The target is a bacterial helix-turn-helix domain protein.

Target sequence: MLNEALRLMRVFHDMKQKELAEKLGISKSHLSEIESGKKVPTLALLNRYSEVFGIPVSSIMFFSENLNSGVKIEKARTFVSSKILALMKFIAERSGHTHAE

Starting minibinder sequence: SNPYDNAGIGQRILNRLIREVNRLMAASPQISEEDKRLGRRTIALARRYGERDPAIRRRAISTLREIAIELRALAQ

All structures and binding outcomes here are computed, and none has been measured.

## Mutant 1: Gln30

When introduced into this binder, tyrosine in place of Gln30 is predicted to improve binding. The glutamine, in a loop, has no steady partner, whereas the tyrosine rests against target Ile73. Its ring probably covers that nonpolar side chain better than an amide can. This mutant becomes the baseline, the design on which further edits are made.

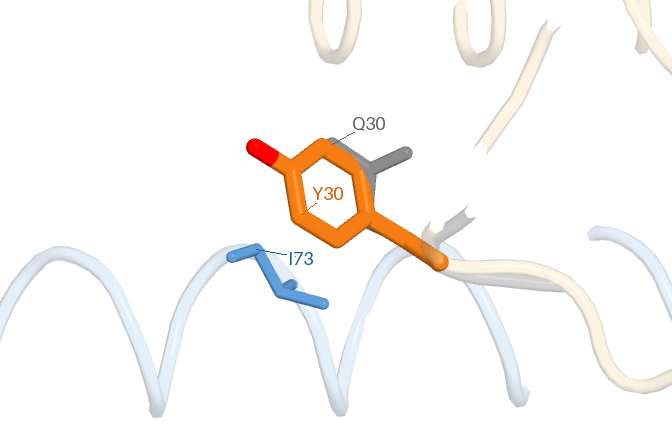
Tyrosine (orange) in place of binder Gln30 (gray) beside target Ile73 (blue), with the old binder laid onto the new pose. Here and below, any dashes link polar atoms that lie close in one sampled model; a bond that most other predictions lack is treated as absent in the text.

## Mutant 2: Thr42

With isoleucine in place of Thr42, the binder is predicted to bind far more weakly. The threonine, on helix 2, sits among target Ile84, Leu87 and Met88, and the mutant cannot be placed reliably on the target. Those neighbors are hydrophobic, so size or shape may be the obstacle. The baseline stays.

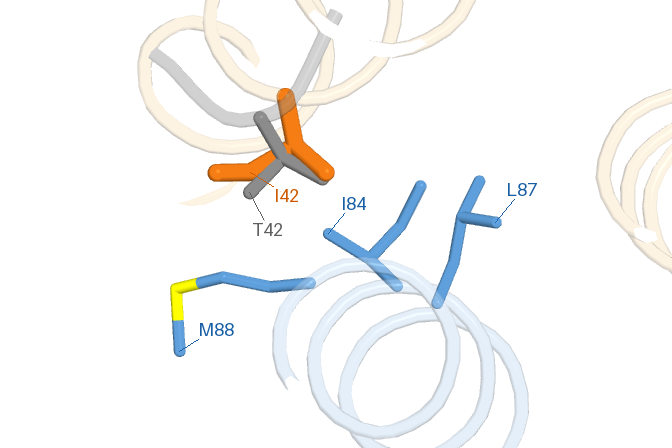
Isoleucine in place of binder Thr42, with target Ile84, Leu87 and Met88.

## Mutant 3: Arg37

Carrying glutamate in place of Arg37, the binder is expected to track the baseline closely. Neither side chain at this helix 2 position steadily touches the target, which likely explains why reversing the charge matters so little. Arg37 stays.

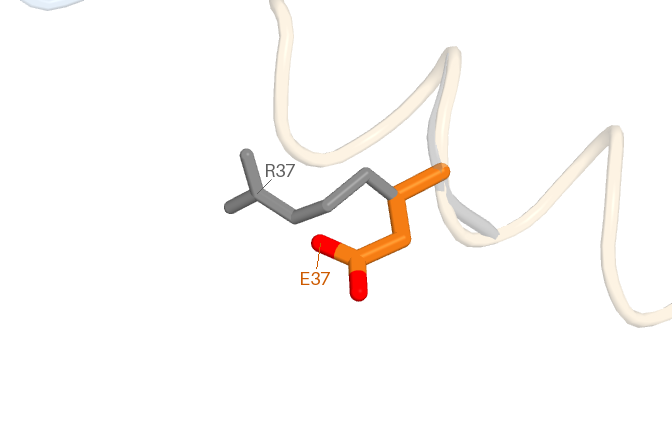
Glutamate in place of binder Arg37, with the old binder laid onto the new pose and no target residue near enough to draw.

## Mutant 4: Ile43

Phenylalanine in place of Ile43 in the binder is expected to raise affinity. The isoleucine makes no consistent contact, but the ring reaches from helix 2 to target Ile84 and Leu87. This added hydrophobic packing apparently outweighs the loss of packing between binder Asp53 and target Arg94. Phe43 joins the baseline.

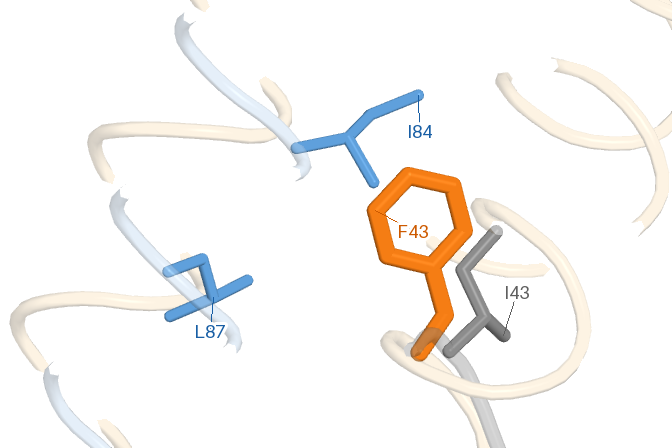
Phenylalanine in place of binder Ile43, with target Ile84 and Leu87.

## Mutant 5: Thr42

Introducing tryptophan in place of binder Thr42 severely impairs predicted binding. Threonine fits against target Ile84, Leu87 and Met88, while the indole yields no trustworthy model of the complex. Two larger residues now fare badly here, suggesting a site with little spare room. The edit is dropped.

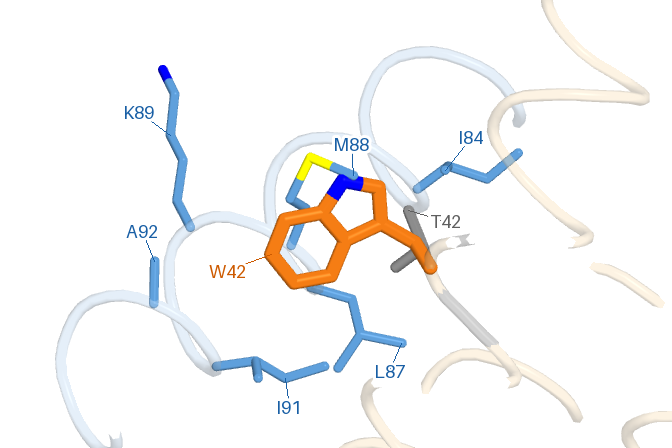
Tryptophan in place of binder Thr42, laid onto the earlier pose among target residues including Ile84, Leu87, Met88 and Ile91.

## Mutant 6: Arg59, Thr63, Ile67

With lysine in place of Arg59, isoleucine in place of Thr63 and methionine in place of Ile67, the binder is predicted to bind about as strongly as before. All three lie on helix 3. Lys59 keeps target Phe90 but loses Leu87, Ile63 adds target Ala86 to Lys83 and Leu87, and Met67 trades target Val80 for Ile84. The effects may be small or may cancel. None is kept.

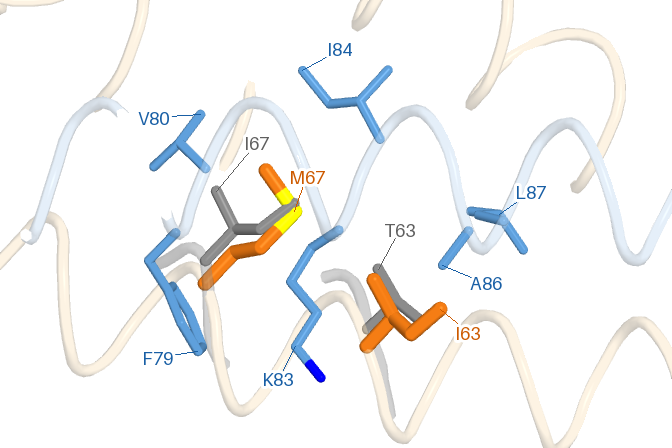
Methionine in place of binder Ile67 and isoleucine in place of Thr63, with target Val80, Lys83, Ile84, Ala86 and Leu87.

## Mutant 7: Ala55

With serine in place of Ala55 included, the binder is expected to stay level with the baseline. Both small side chains lie against target Arg94, and the hydroxyl finds no hydrogen bond to the target. Ala55 remains.

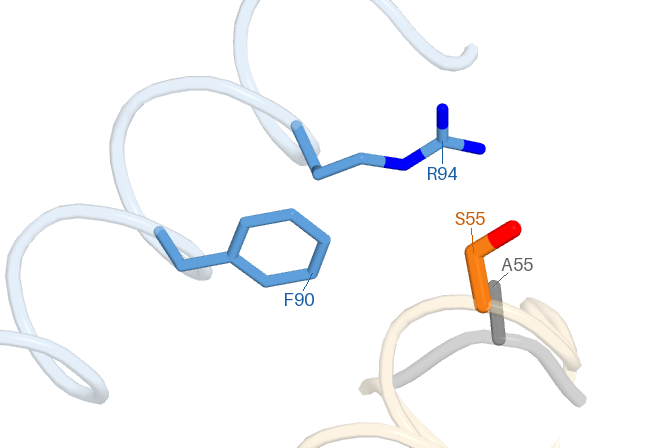
Serine in place of binder Ala55, with target Phe90 and Arg94.

## Mutant 8: Asn6

Leucine in place of Asn6 in the binder is expected to leave affinity intact. This loop position has no stable target contact in either form, so the extra hydrophobic surface seems to go unused. The baseline is unchanged.

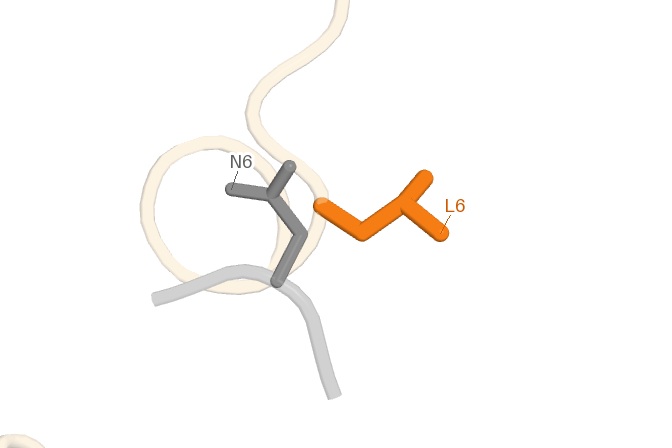
Leucine in place of binder Asn6, with the old binder laid onto the new pose and no target residue in drawing range.

## Mutant 9: Gly39, Ala55, Glu66

When introduced together into the binder, valine in place of Gly39, glutamine in place of Ala55 and glutamine in place of Glu66 greatly impair predicted binding. No dependable pose emerges. In the baseline, Gly39 grazes target Ile84, Ala55 meets target Arg94, and Glu66 touches target Phe79 and forms a salt bridge with target Lys83. Valine may crowd the interface and a neutral Gln66 cannot keep the bridge, but the edits cannot be separated. All are dropped.

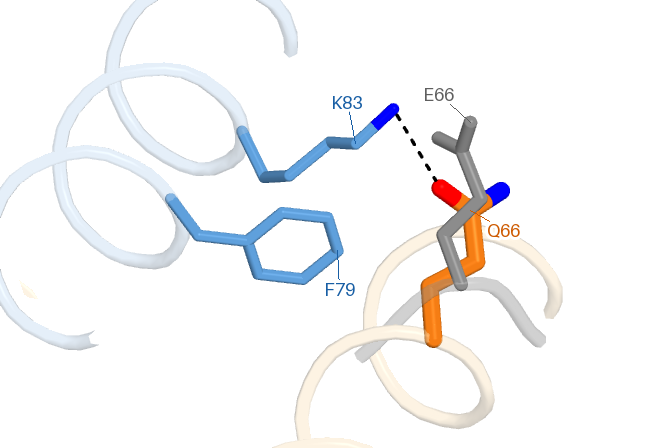
Glutamine in place of binder Glu66, with target Phe79 and Lys83.

## Mutant 10: Ala60

Following the edit to isoleucine in place of Ala60, the binder is predicted to bind more weakly. Position 60 still meets target Leu87, but binder Ala55, Ile56 and Arg59 lose target Arg94, Ile91 and Leu87, respectively. The bulkier residue may prop this end of helix 3 away from the target. Ala60 stays.

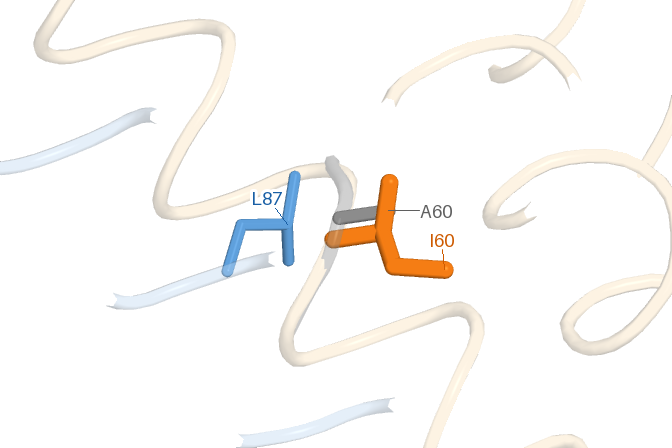
Isoleucine in place of binder Ala60 beside target Leu87, with the old binder laid onto the new pose.

## Mutant 11: Ile56, Thr63, Glu70

With valine in place of Ile56, isoleucine in place of Thr63 and valine in place of Glu70, the binder is expected to outbind the baseline by a wide margin. Val56 keeps target Ile91 and Arg94 while releasing Phe90, and Ile63 keeps target Lys83 and Leu87. Val70 replaces a charge against the nonpolar target residues Ala76, Phe79 and Val80, and also reaches target Phe63.

Nearby, binder Ser62 gains a hydrogen bond to the backbone of target Gly54, and binder Glu66 meets target Ile55. A more hydrophobic helix 3 plausibly seats better, though no single edit can take the credit. All three enter the baseline.

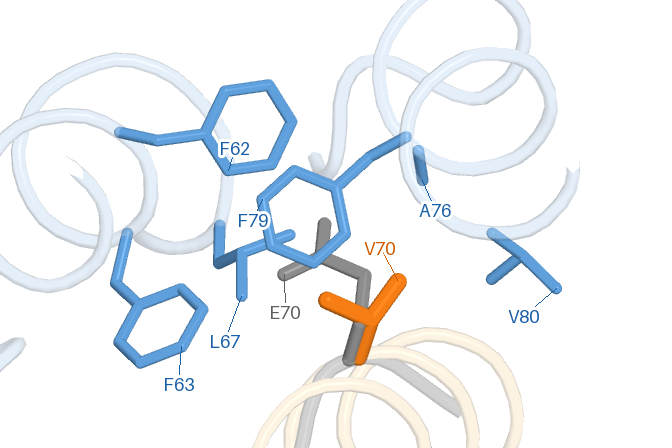
Valine in place of binder Glu70 near target Phe63, Ala76, Phe79 and Val80, with the old binder laid onto the new pose.

## Mutant 12: Asp35, Leu38, Glu66

Glutamate in place of Asp35, phenylalanine in place of Leu38 and arginine in place of Glu66 in the binder are together expected to lower affinity. Glu35 keeps the hydrogen bond to target Ser81 and adds a salt bridge with target Arg77, while Phe38 retains the leucine's partners. Arg66 pairs with target Asp14, but gives up a hydrogen bond to target Ser59 and puts a positive charge beside target Lys83, the glutamate's former partner. That repulsion is a plausible cause, though it is not tested alone. The baseline holds.

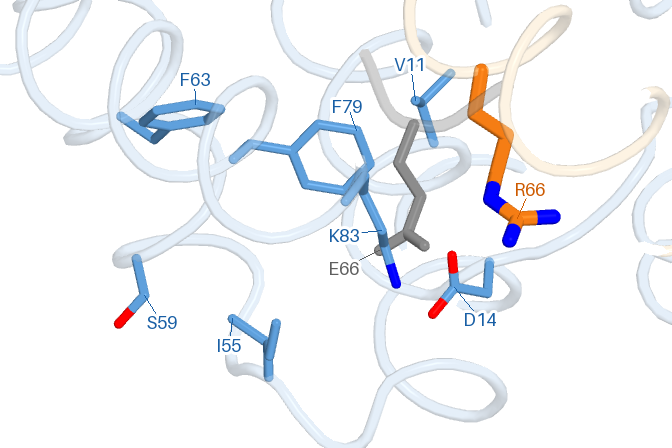
Arginine in place of binder Glu66, with target Val11, Asp14, Ser59, Phe79 and Lys83.

## Mutant 13: Arg59

When introduced into this binder, isoleucine in place of Arg59 is predicted to impair binding. Both residues lean on target Phe90, and binder Ala55 even regains target Arg94, so the contacts do not explain the decline. Arg59 stays.

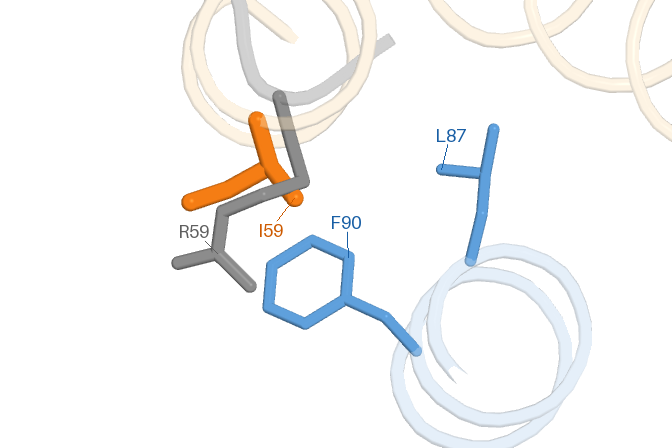
Isoleucine in place of binder Arg59, with target Leu87 and Phe90.

## Mutant 14: Leu38, Ala60, Ser62

With phenylalanine in place of Leu38, histidine in place of Ala60 and glutamine in place of Ser62, the binder is predicted to bind much more weakly. Phe38 keeps target Ile84, Leu85 and Met88, and His60 touches target Phe90 as well as Leu87. Gln62 loses the hydrogen bond to target Gly54, while binder Ile67, Ile69 and Val70 lose target Val80, His13 and Phe63, respectively. Added bulk may unseat helix 3, but each edit's share is unknown. None is kept.

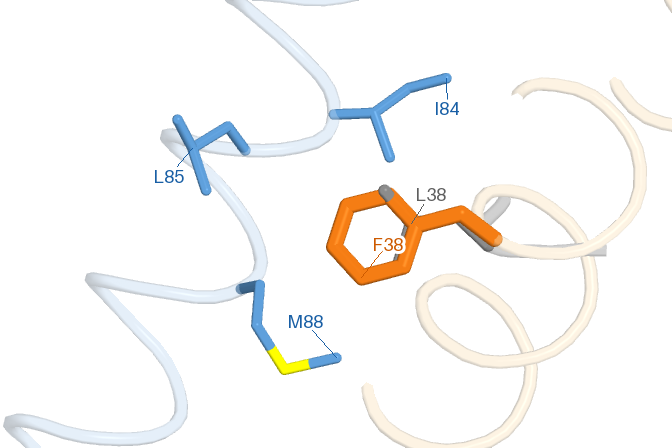
Phenylalanine in place of binder Leu38, with target Ile84, Leu85 and Met88.

## Mutant 15: Arg72

As long as it carries glutamate in place of Arg72, the binder is expected to underperform the baseline. The arginine, late in helix 3, lies against target Phe12 and hydrogen-bonds to its backbone. Glutamate keeps the packing but cannot donate that bond, which likely accounts for the drop. Arg72 remains.

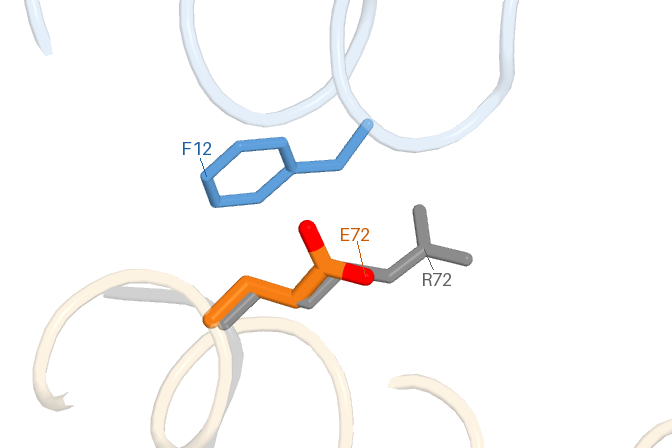
Glutamate in place of binder Arg72, with target Phe12.

## Mutant 16: Val56

Tyrosine in place of Val56 in the binder is expected to lower affinity sharply. The tyrosine keeps target Ile91 and Arg94, adds target Phe90 and hydrogen-bonds to the backbone of target Leu87. However, binder Leu38, Ala60 and Ile69 lose target Met88, Leu87 and His13, respectively. Making room for the ring seems to disturb the wider fit. Val56 stays.

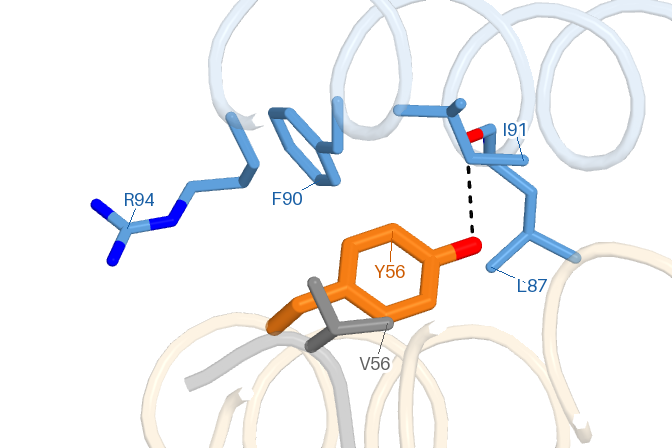
Tyrosine in place of binder Val56, with target Leu87, Phe90, Ile91 and Arg94.

## Mutant 17: Ala46, Ser62, Val70

Introduced together into the binder, methionine in place of Ala46, phenylalanine in place of Ser62 and proline in place of Val70 badly impair predicted binding. The modelled complex is too uncertain to read. Methionine may crowd target Leu87 and Ile91, phenylalanine has no hydroxyl to offer target Gly54, and proline may distort helix 3 beside target Phe63 and Phe79. Any of these could contribute, and all are dropped.

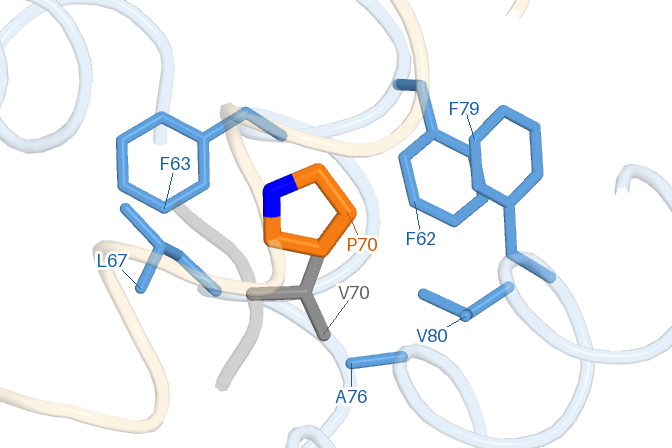
Proline in place of binder Val70, with target Phe63, Ala76, Phe79 and Val80.

## Mutant 18: Ala46

Following the edit to tyrosine in place of Ala46, the binder is predicted to bind far more weakly. The alanine, on helix 2, lightly brushes target Leu87 and Ile91, and the much larger tyrosine only skims Ile91. Binder Leu45 and Leu71 gain contacts, but binder Phe43 loses target Ile84, and binder Met25 and Ile31 lose target Val80. The ring probably shifts the helices without packing well itself. Ala46 stays.

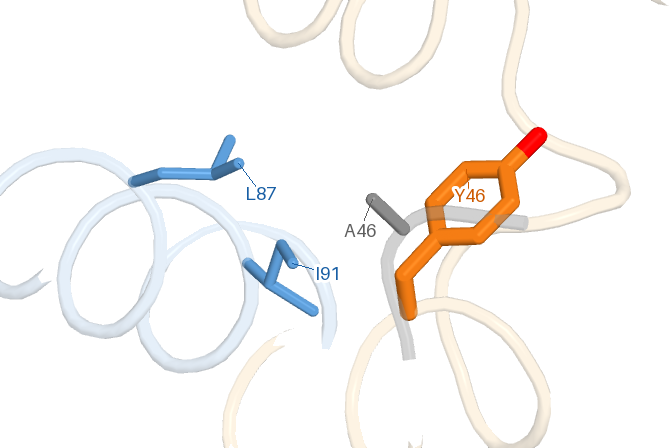
Tyrosine in place of binder Ala46, with target Leu87 and Ile91.

## Mutant 19: Leu38, Asp53, Arg59

With serine in place of Leu38, glutamate in place of Asp53 and leucine in place of Arg59, the binder is expected to roughly match the baseline. Ser38 gives up nearly all packing against target Ile84, Leu85 and Met88. Glu53 preserves the salt bridge with target Arg94, and Leu59 adds target Leu87 to Phe90. Gains may offset losses, and the baseline is retained.

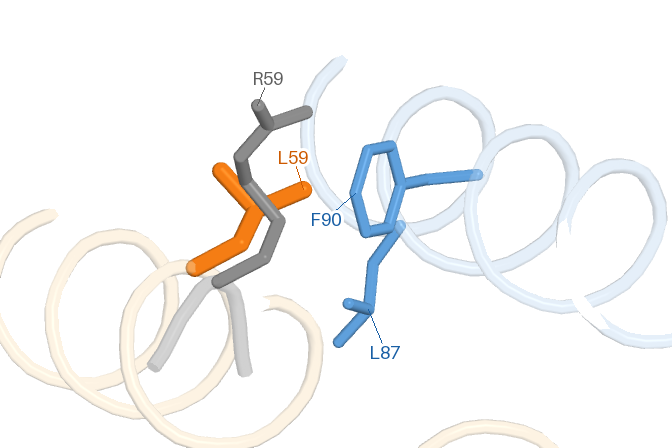
Leucine in place of binder Arg59, with target Leu87 and Phe90.

## Overall ranking

Mutant 11 is the best design, with predicted binding far better than the start. It carries tyrosine in place of Gln30, phenylalanine in place of Ile43, valine in place of Ile56, isoleucine in place of Thr63 and valine in place of Glu70.

Final sequence: SNPYDNAGIGQRILNRLIREVNRLMAASPYISEEDKRLGRRTFALARRYGERDPAVRRRAISILREIAIVLRALAQ

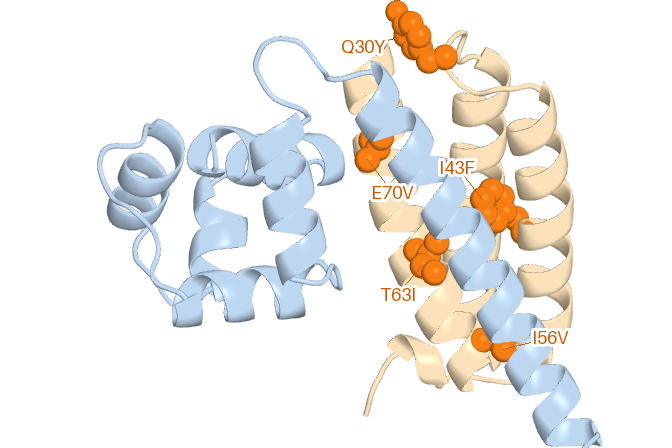
The final complex, with the target pale blue, the binder pale orange and side chains that differ from the start as orange spheres.

## What this target wants

The predictions favor hydrophobic cover along the target's helical surface from Ile73 to Ile91. Aromatic residues at binder positions 30 and 43 each help, the first against target Ile73 and the second against target Ile84 and Leu87. On helix 3, aliphatic Val56, Ile63 and Val70 are favored as a set, with Val70 extending to target Phe63.

Around this packing, the favored design keeps acidic residues at binder positions 53 and 66 opposite target Arg94 and Lys83. Binder Asp35 hydrogen-bonds to target Ser81, and binder Ser62 and Arg72 to the backbones of target Gly54 and Phe12. Of these polar residues, only Arg72 is tested alone.

The predictions disfavor added bulk at binder Thr42, Ala46, Val56 and Ala60, as well as isoleucine at 59 and glutamate at 72. Combinations that replace binder Ser62 or Glu66 also fare poorly. Overall, the models favor large side chains that reach uncovered nonpolar surface, and compact ones where the helices already meet.